Interviewer: The target is glutaredoxin-2, mitochondrial-like isoform X1, from Styela clava: MDTVLMDSGLGFSIKMDKIEQFVNKEIKDNPVVVFSKSWCGYSGMAKTAFKDIGVKPKVIELDKIDDGAKIQQYLAKITGGNTVPRVFVHGKFIGGGSETRSMAKSGKLLELINKGA

The starting nanobody, numbered sequentially, is: QVQLVESGGGLVQAGGSLRLACIASGRTSSIKAMAWFRQAPGKEREFVAAINLKSGTTYYGESVKGRFTISRDNAKNTVYLQMNRLKPEDTAVYFCAAIRYPDDDPDEGGIEFFWGQGTQVTVSS

Backbone model:
Amino acid sequence: MDTVLMDSGLGFSIKMDKIEQFVNKEIKDNPVVVFSKSWCGYSGMAKTAFKDIGVKPKVIELDKIDDGAKIQQYLAKITGGNTVPRVFVHGKFIGGGSETRSMAKSGKLLELINKGA
Amino acid sequence: QVQLVESGGGLVQAGGSLRLACIASGRTSSIKAMAWFRQAPGKEREFVAAINLKSGTTYYGESVKGRFTISRDNAKNTVYLQMNRLKPEDTAVYFCAAIRYPDDDPDEGGIEFFWGQGTQVTVSS
């Protein structure tokens, strides 16, 4: 695809396809994924919830990558919300930081991770 | 390899107490957390309690909160579950789980579960 086509609707469509492919692949390939912003308190809440139960999530810091805004836009489409974090376990969206912490406290988070293991 | 051996199960009357132990052996230095799960006949495996081995932070399922206490002895690679005020509905096979992630790729996420064989707890009314 040359640069001229990227200046058209076709170029935009191809770039969004790559964004969607990236997100879908990360969600598919990793048991736990946290789409995050490094400055966000709720994102930190989610990361802490996993750390406390001995789980290391795949963390994607949207504020530190060039396509972060486009990724967040796609995440909003597939999850129904445009906030961070967006947390996935075995390919399924489970919520943001508050939902993740609540699930950790009740043990539901470990149950979900184990079921897909 | 991590191997887990549970002990301390048995028959007890309602209102009584039991203390379960889970001893980890093998490559135990990479274990990040340990947990207890239980499974009654015909039911799905249920979370009971967990402890982070470094921080000591604990978590409890709603049905056992206030009655069960998880603790650790890192020197012995052992976690304990003190079960007080036992009820017939606590009757189950109790499984110890160890949780770690591979250390060979520090930038990648991961999780490994290791399970013991289970120990039977029976609470009579």

Every effect described rests on a model's assessment of a predicted interface, so structures and outcomes alike are computed rather than measured.

What happens with Y59->W in CDR2 and D107->L in CDR3?

Designer: Predicted affinity falls. Y59 hydrogen-bonds to the target's D52 and rests against its I53, A104 and K105, while D107 only grazes the target. Tryptophan may fit poorly between those helices, but the variant has no reliable pose to show it.

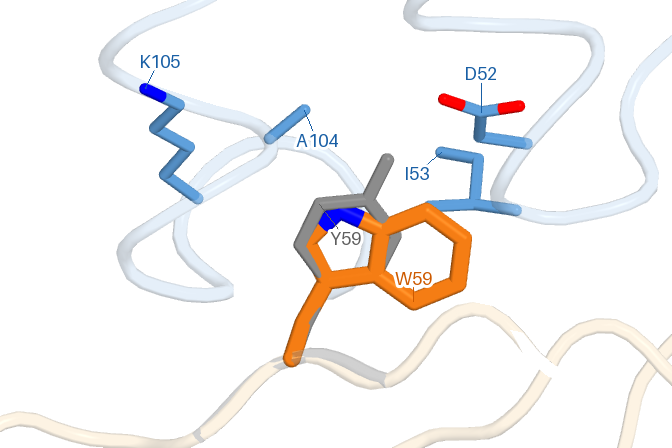
Y59->W is overlaid on the starting pose near target D52, I53, A104 and K105, with the old side chain gray, the new one orange and target residues blue. Each close-up shows one of several predicted models, with close polar atoms joined by dashes; the text follows the consensus of the predictions, so the two can differ.

Interviewer: What about S55->G in CDR2 with E108->P in CDR3?

Designer: The calculation disfavors them, so the starting design remains the template. S55 has no lasting contact, and E108 just brushes target K56. Glycine loosens a backbone and proline restricts it, so loop shape may be responsible, though the new pose is uncertain.

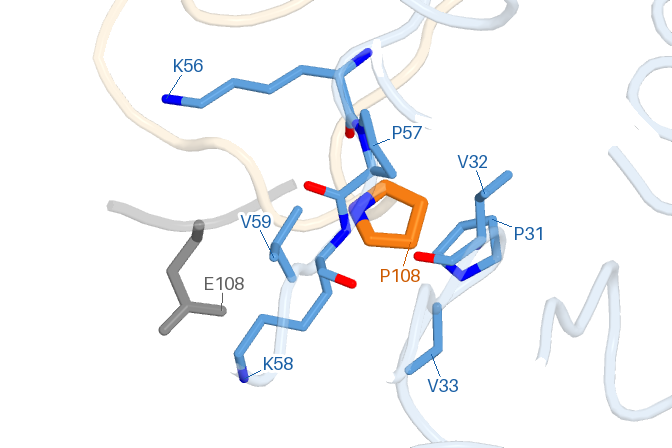
E108->P is overlaid on the template's pose, with target P31 to V33 and K56 to V59.

Interviewer: And Y59->L with F113->Y in CDR3?

Designer: The modelled interaction gets much weaker, with no dependable pose. Leucine lacks Y59's ring and hydroxyl, while tyrosine brings a polar group to where F113 meets the target's L110, I113 and N114. Either could be costly.

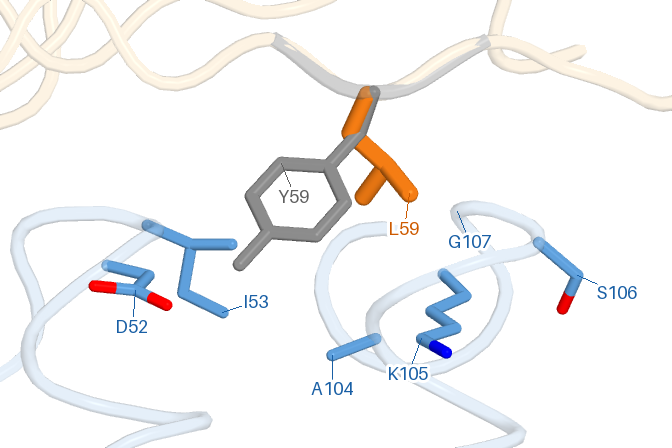
Y59->L is overlaid on the template's pose beside target D52, I53 and A104 to G107.

Interviewer: How do A33->I in CDR1 and I111->V in CDR3 fare?

Designer: Predicted affinity is about unchanged, and the template stays. Position 33 still touches target I53. The shorter V111 keeps target V55 but loses its P31 and I113. Elsewhere, binder P102 reaches target K56 and binder F47 leaves target L110, so gains and losses may cancel.

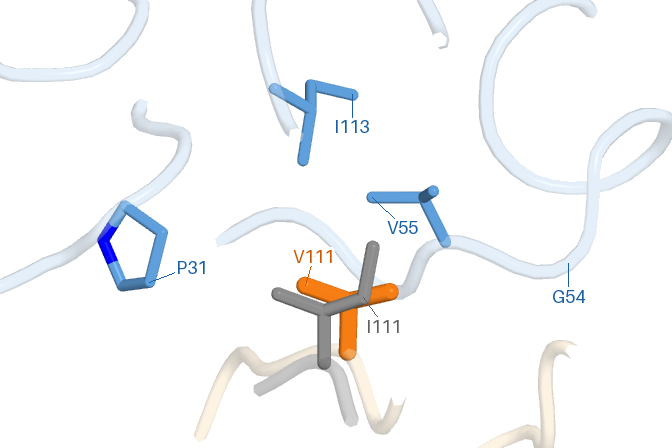
I111->V is shown with target P31, G54, V55 and I113.

Interviewer: What does Y59->F do alongside G110->L in CDR3?

Designer: The predicted effect is negative. Phenylalanine lacks the hydroxyl that bonds to target D52. G110 makes a backbone-to-backbone hydrogen bond with target K56, and a side chain might crowd that approach. The pose is too uncertain to tell.

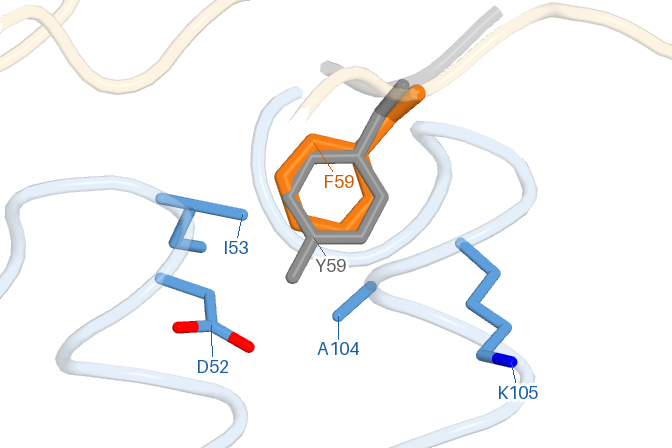
Y59->F is shown with target D52, I53, A104 and K105.

Interviewer: And P106->S with I111->V, both in CDR3?

Designer: Predicted affinity rises sharply, and this becomes the template. S106 keeps proline's backbone hydrogen bond to target K56, and V111 again touches only target V55. Binder K32 and Y101 now reach target K51, and binder P102 meets target K56. Since I111->V brings no gain alongside A33->I, serine may be letting the loop settle better, but no trial tests it alone.

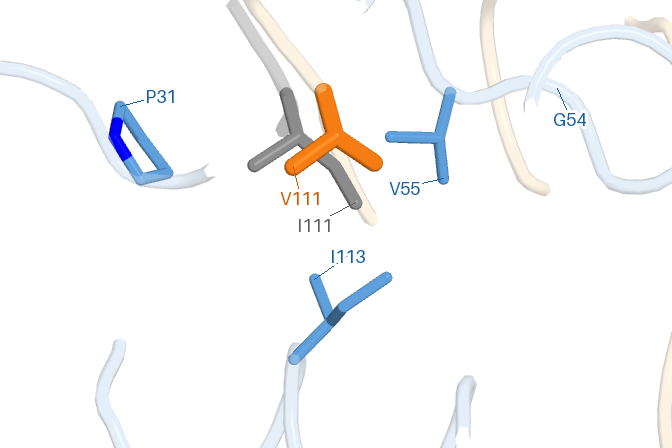
I111->V appears among target P31, G54, V55 and I113.

Interviewer: What comes of K32->R and A33->V in CDR1?

Designer: The predicted effect is neutral, so neither is kept. Arginine preserves lysine's contacts with target K51 and G54, with its positive charge close to that of K51. Valine, like alanine, touches target I53. Neither finds a new partner.

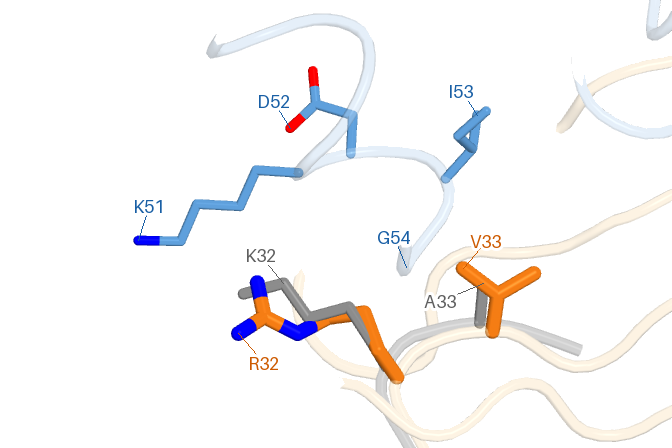
K32->R and A33->V are shown with target K51, D52, I53 and G54.

Interviewer: How about R100->K and G109->E in CDR3?

Designer: They are strongly disfavored by the calculation. R100 skims target G54, and G109 skims the target's N30 and K56 to K58. Glutamate might seem suited to those lysines, but the variant cannot be placed reliably, and the contacts leave the loss unexplained.

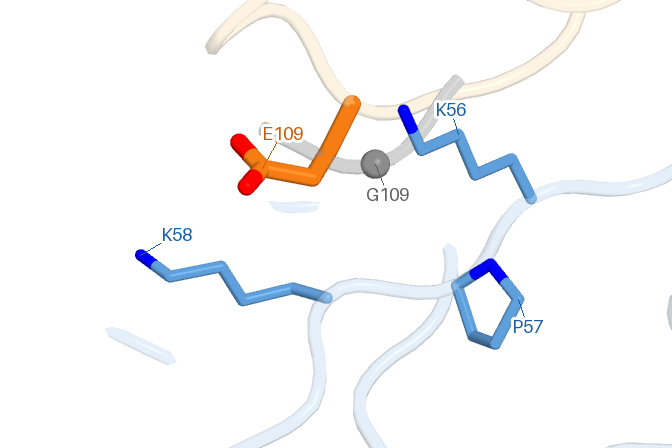
G109->E is shown with target K56, P57 and K58.

Interviewer: And A33->L with G109->P?

Designer: The modelled interaction gets stronger, and both enter the template. L33 offers target I53 a larger hydrophobic partner than alanine, and P109 lies against target P57 and K58, which glycine hardly reaches. Target K56 gains a backbone hydrogen bond with binder D103 and loses a salt bridge with binder D104. Closer packing or a stiffer loop could explain the gain.

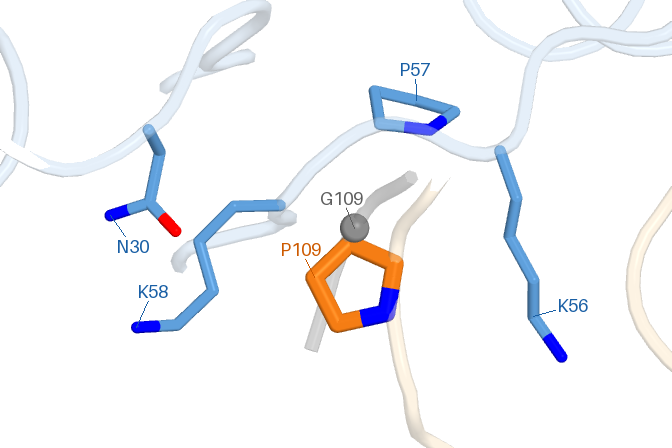
G109->P is shown with target N30, K56, P57 and K58.

Interviewer: What follows from L33->A with D104->A in CDR3?

Designer: Predicted affinity falls steeply. A33 still touches target I53, though with less side chain to offer. In this template D104 forms a salt bridge with target K51, whereas alanine makes no stable contact. Both losses may matter.

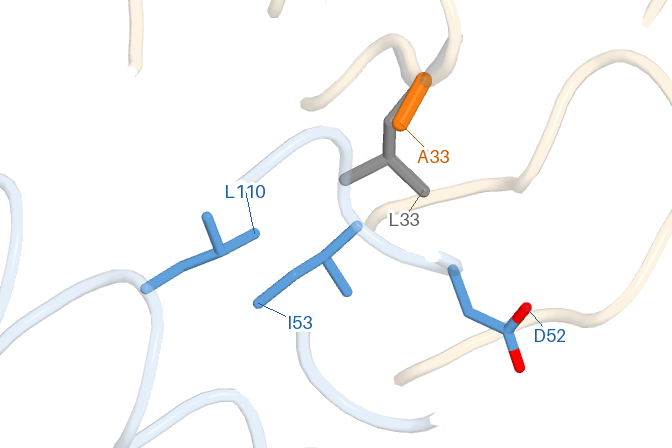
L33->A is shown with target D52, I53 and L110.

Interviewer: What about I99->F and E108->W in CDR3?

Designer: The predicted effect is strongly negative. I99 fits against target G54 and L110, where a ring may be too bulky, while tryptophan adds a large group at the fringe near target K56. Without a trustworthy pose, crowding is only a guess.

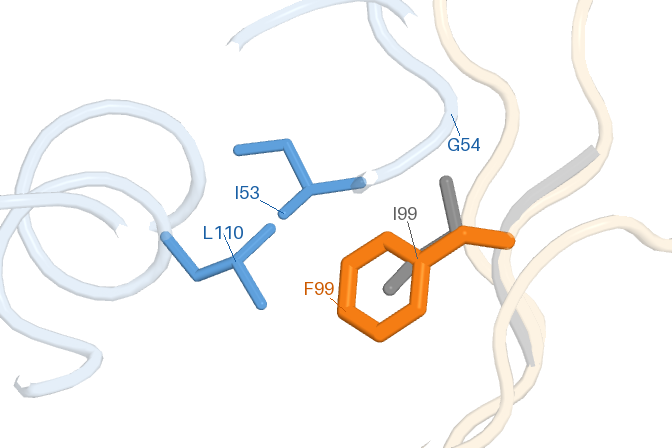
I99->F is overlaid on the template's pose near target I53, G54 and L110.

Interviewer: And Y59->F with P102->G in CDR3?

Designer: The modelled interaction gets weaker. F59 keeps tyrosine's packing and adds target D52, but G102 gives up proline's contact with target K56. Despite new hydrophobic contacts from binder L33 and V111, binder I99, Y101 and D103 lose interactions, including D103's hydrogen bond. A floppier CDR3 is one possible cause.

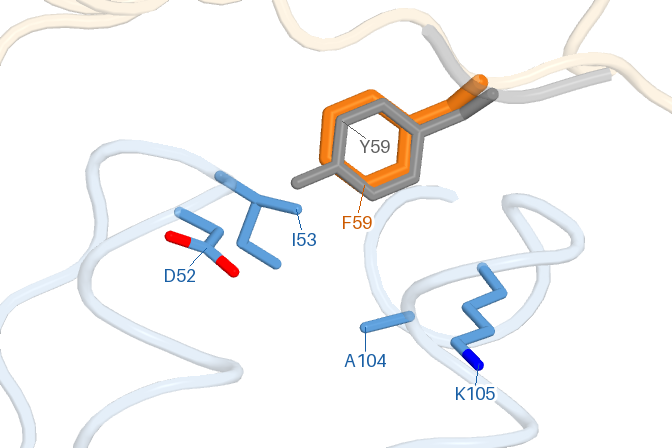
Y59->F appears among target D52, I53, A104 and K105.

Interviewer: How does I31->T in CDR1 do with E108->V?

Designer: The pair is favored by the calculation and carried forward. Position 31 has no steady contact before or after, and position 108 still only brushes target K56. Binder I99, Y101 and P102 even lose some packing, so the contacts do not explain this gain.

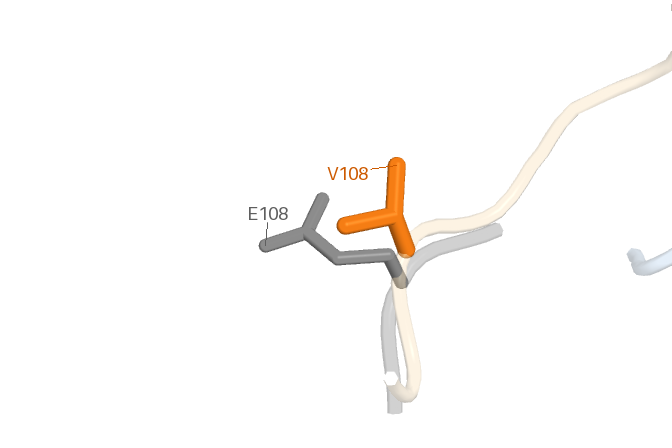
E108->V is shown with no target residue close enough to draw.

Interviewer: What about Y101->L and G110->L in CDR3?

Designer: Predicted affinity falls a long way. Y101 spans the target loop at G54, V55 and K56, while leucine reaches only G54. L110 retains the backbone bond to target K56, and some packing appears elsewhere. That suggests the lost ring matters, although the mutations are not separated.

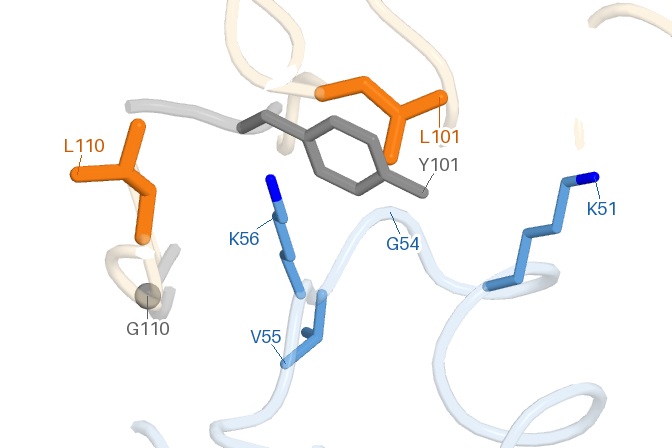
Y101->L and G110->L are shown with target K51, G54, V55 and K56.

Interviewer: And R100->P with V108->I?

Designer: The calculation strongly disfavors them. Both positions keep their marginal contacts, with target G54 and K56 respectively. However, binder K32 shifts from target G54 toward K51 and D52, binder N52 loses its hydrogen bond to target D52, and binder F37 leaves target E111. Proline may distort CDR3 and unsettle its neighbours.

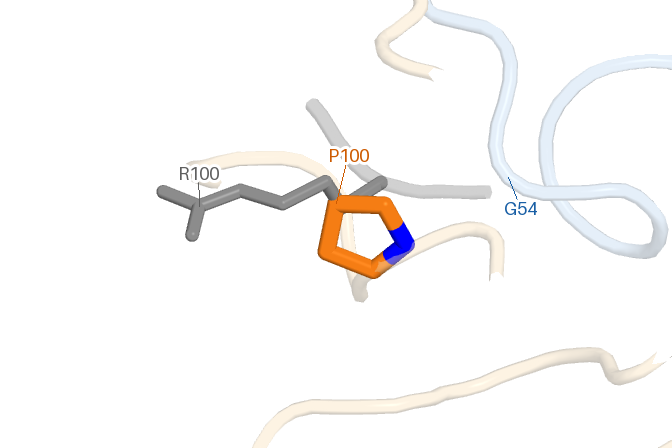
R100->P is shown with target G54.

Interviewer: What do L33->W and G110->Q give?

Designer: A much weaker modelled interaction, with no clear pose. Alanine, valine, isoleucine and leucine all fit against target I53, but tryptophan may be too large. Glutamine could also disturb the close backbone pairing with target K56.

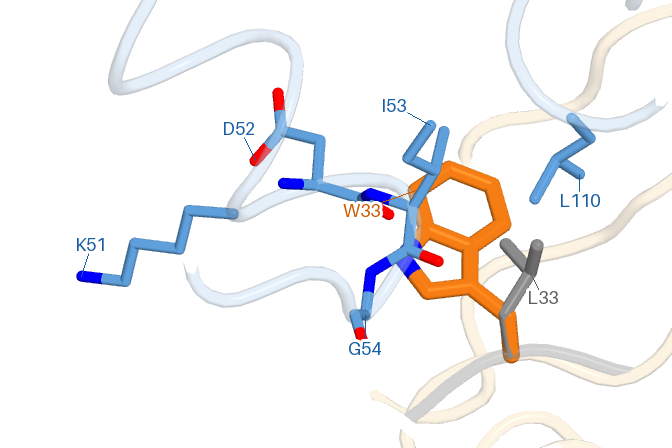
L33->W is overlaid on the template's pose near target K51 to G54 and L110.

Interviewer: And R100->N with P109->G?

Designer: The predicted effect is negative. Asparagine, like arginine, only grazes target G54. Glycine trades proline's packing against target K58 for glancing contacts, perhaps loosening the loop. Gains elsewhere, including a salt bridge from binder D104 to target K56, apparently do not compensate.

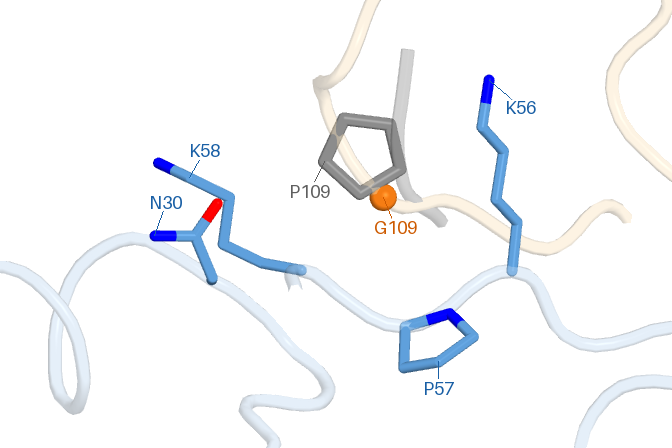
P109->G is shown with target N30, K56, P57 and K58.

Interviewer: Which design comes out best overall?

Designer: The one carrying I31->T, A33->L, P106->S, E108->V, G109->P and I111->V. Its interface is confidently modelled, and its predicted affinity is far above the starting design's: QVQLVESGGGLVQAGGSLRLACIASGRTSSTKLMAWFRQAPGKEREFVAAINLKSGTTYYGESVKGRFTISRDNAKNTVYLQMNRLKPEDTAVYFCAAIRYPDDDSDVPGVEFFWGQGTQVTVSS

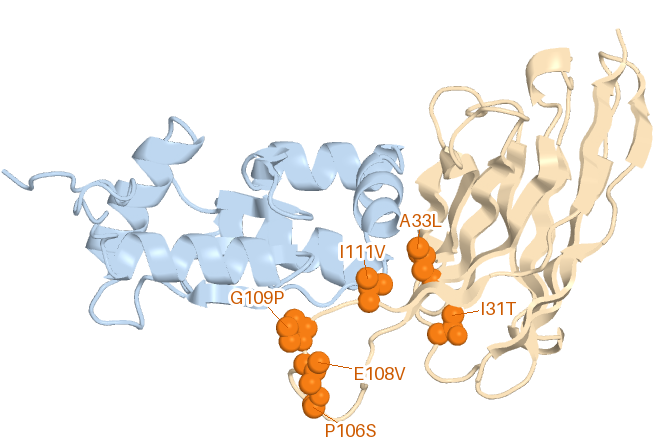
The final complex shows the target in pale blue and the binder in pale orange, with side chains that differ from the start as orange spheres.

Interviewer: So what does this target want from a binder?

Designer: The predictions favor a CDR3 that follows the target from G54 to K58, with backbone hydrogen bonds from binder S106 and G110 to target K56. Around these they favor aromatic Y101, proline at 109, and aliphatic I99 and V111.

Against the target's helices, the favored binder places a medium-sized hydrophobic residue, L33, on target I53, the ring of Y59 across target I53, A104 and K105, and polar N52 at target D52's backbone. Its aromatic F37, F47, F113 and W115 cover the target's S106 to N114 stretch, and its acidic E44 pairs with target K115.

The calculation disfavors variants with large rings at binder positions 33 or 99, replacements for Y59, R100 or G110, or the loss of Y101, P102 or D104. Because all mutations come in pairs, these preferences are firmer for the combinations than for any single residue.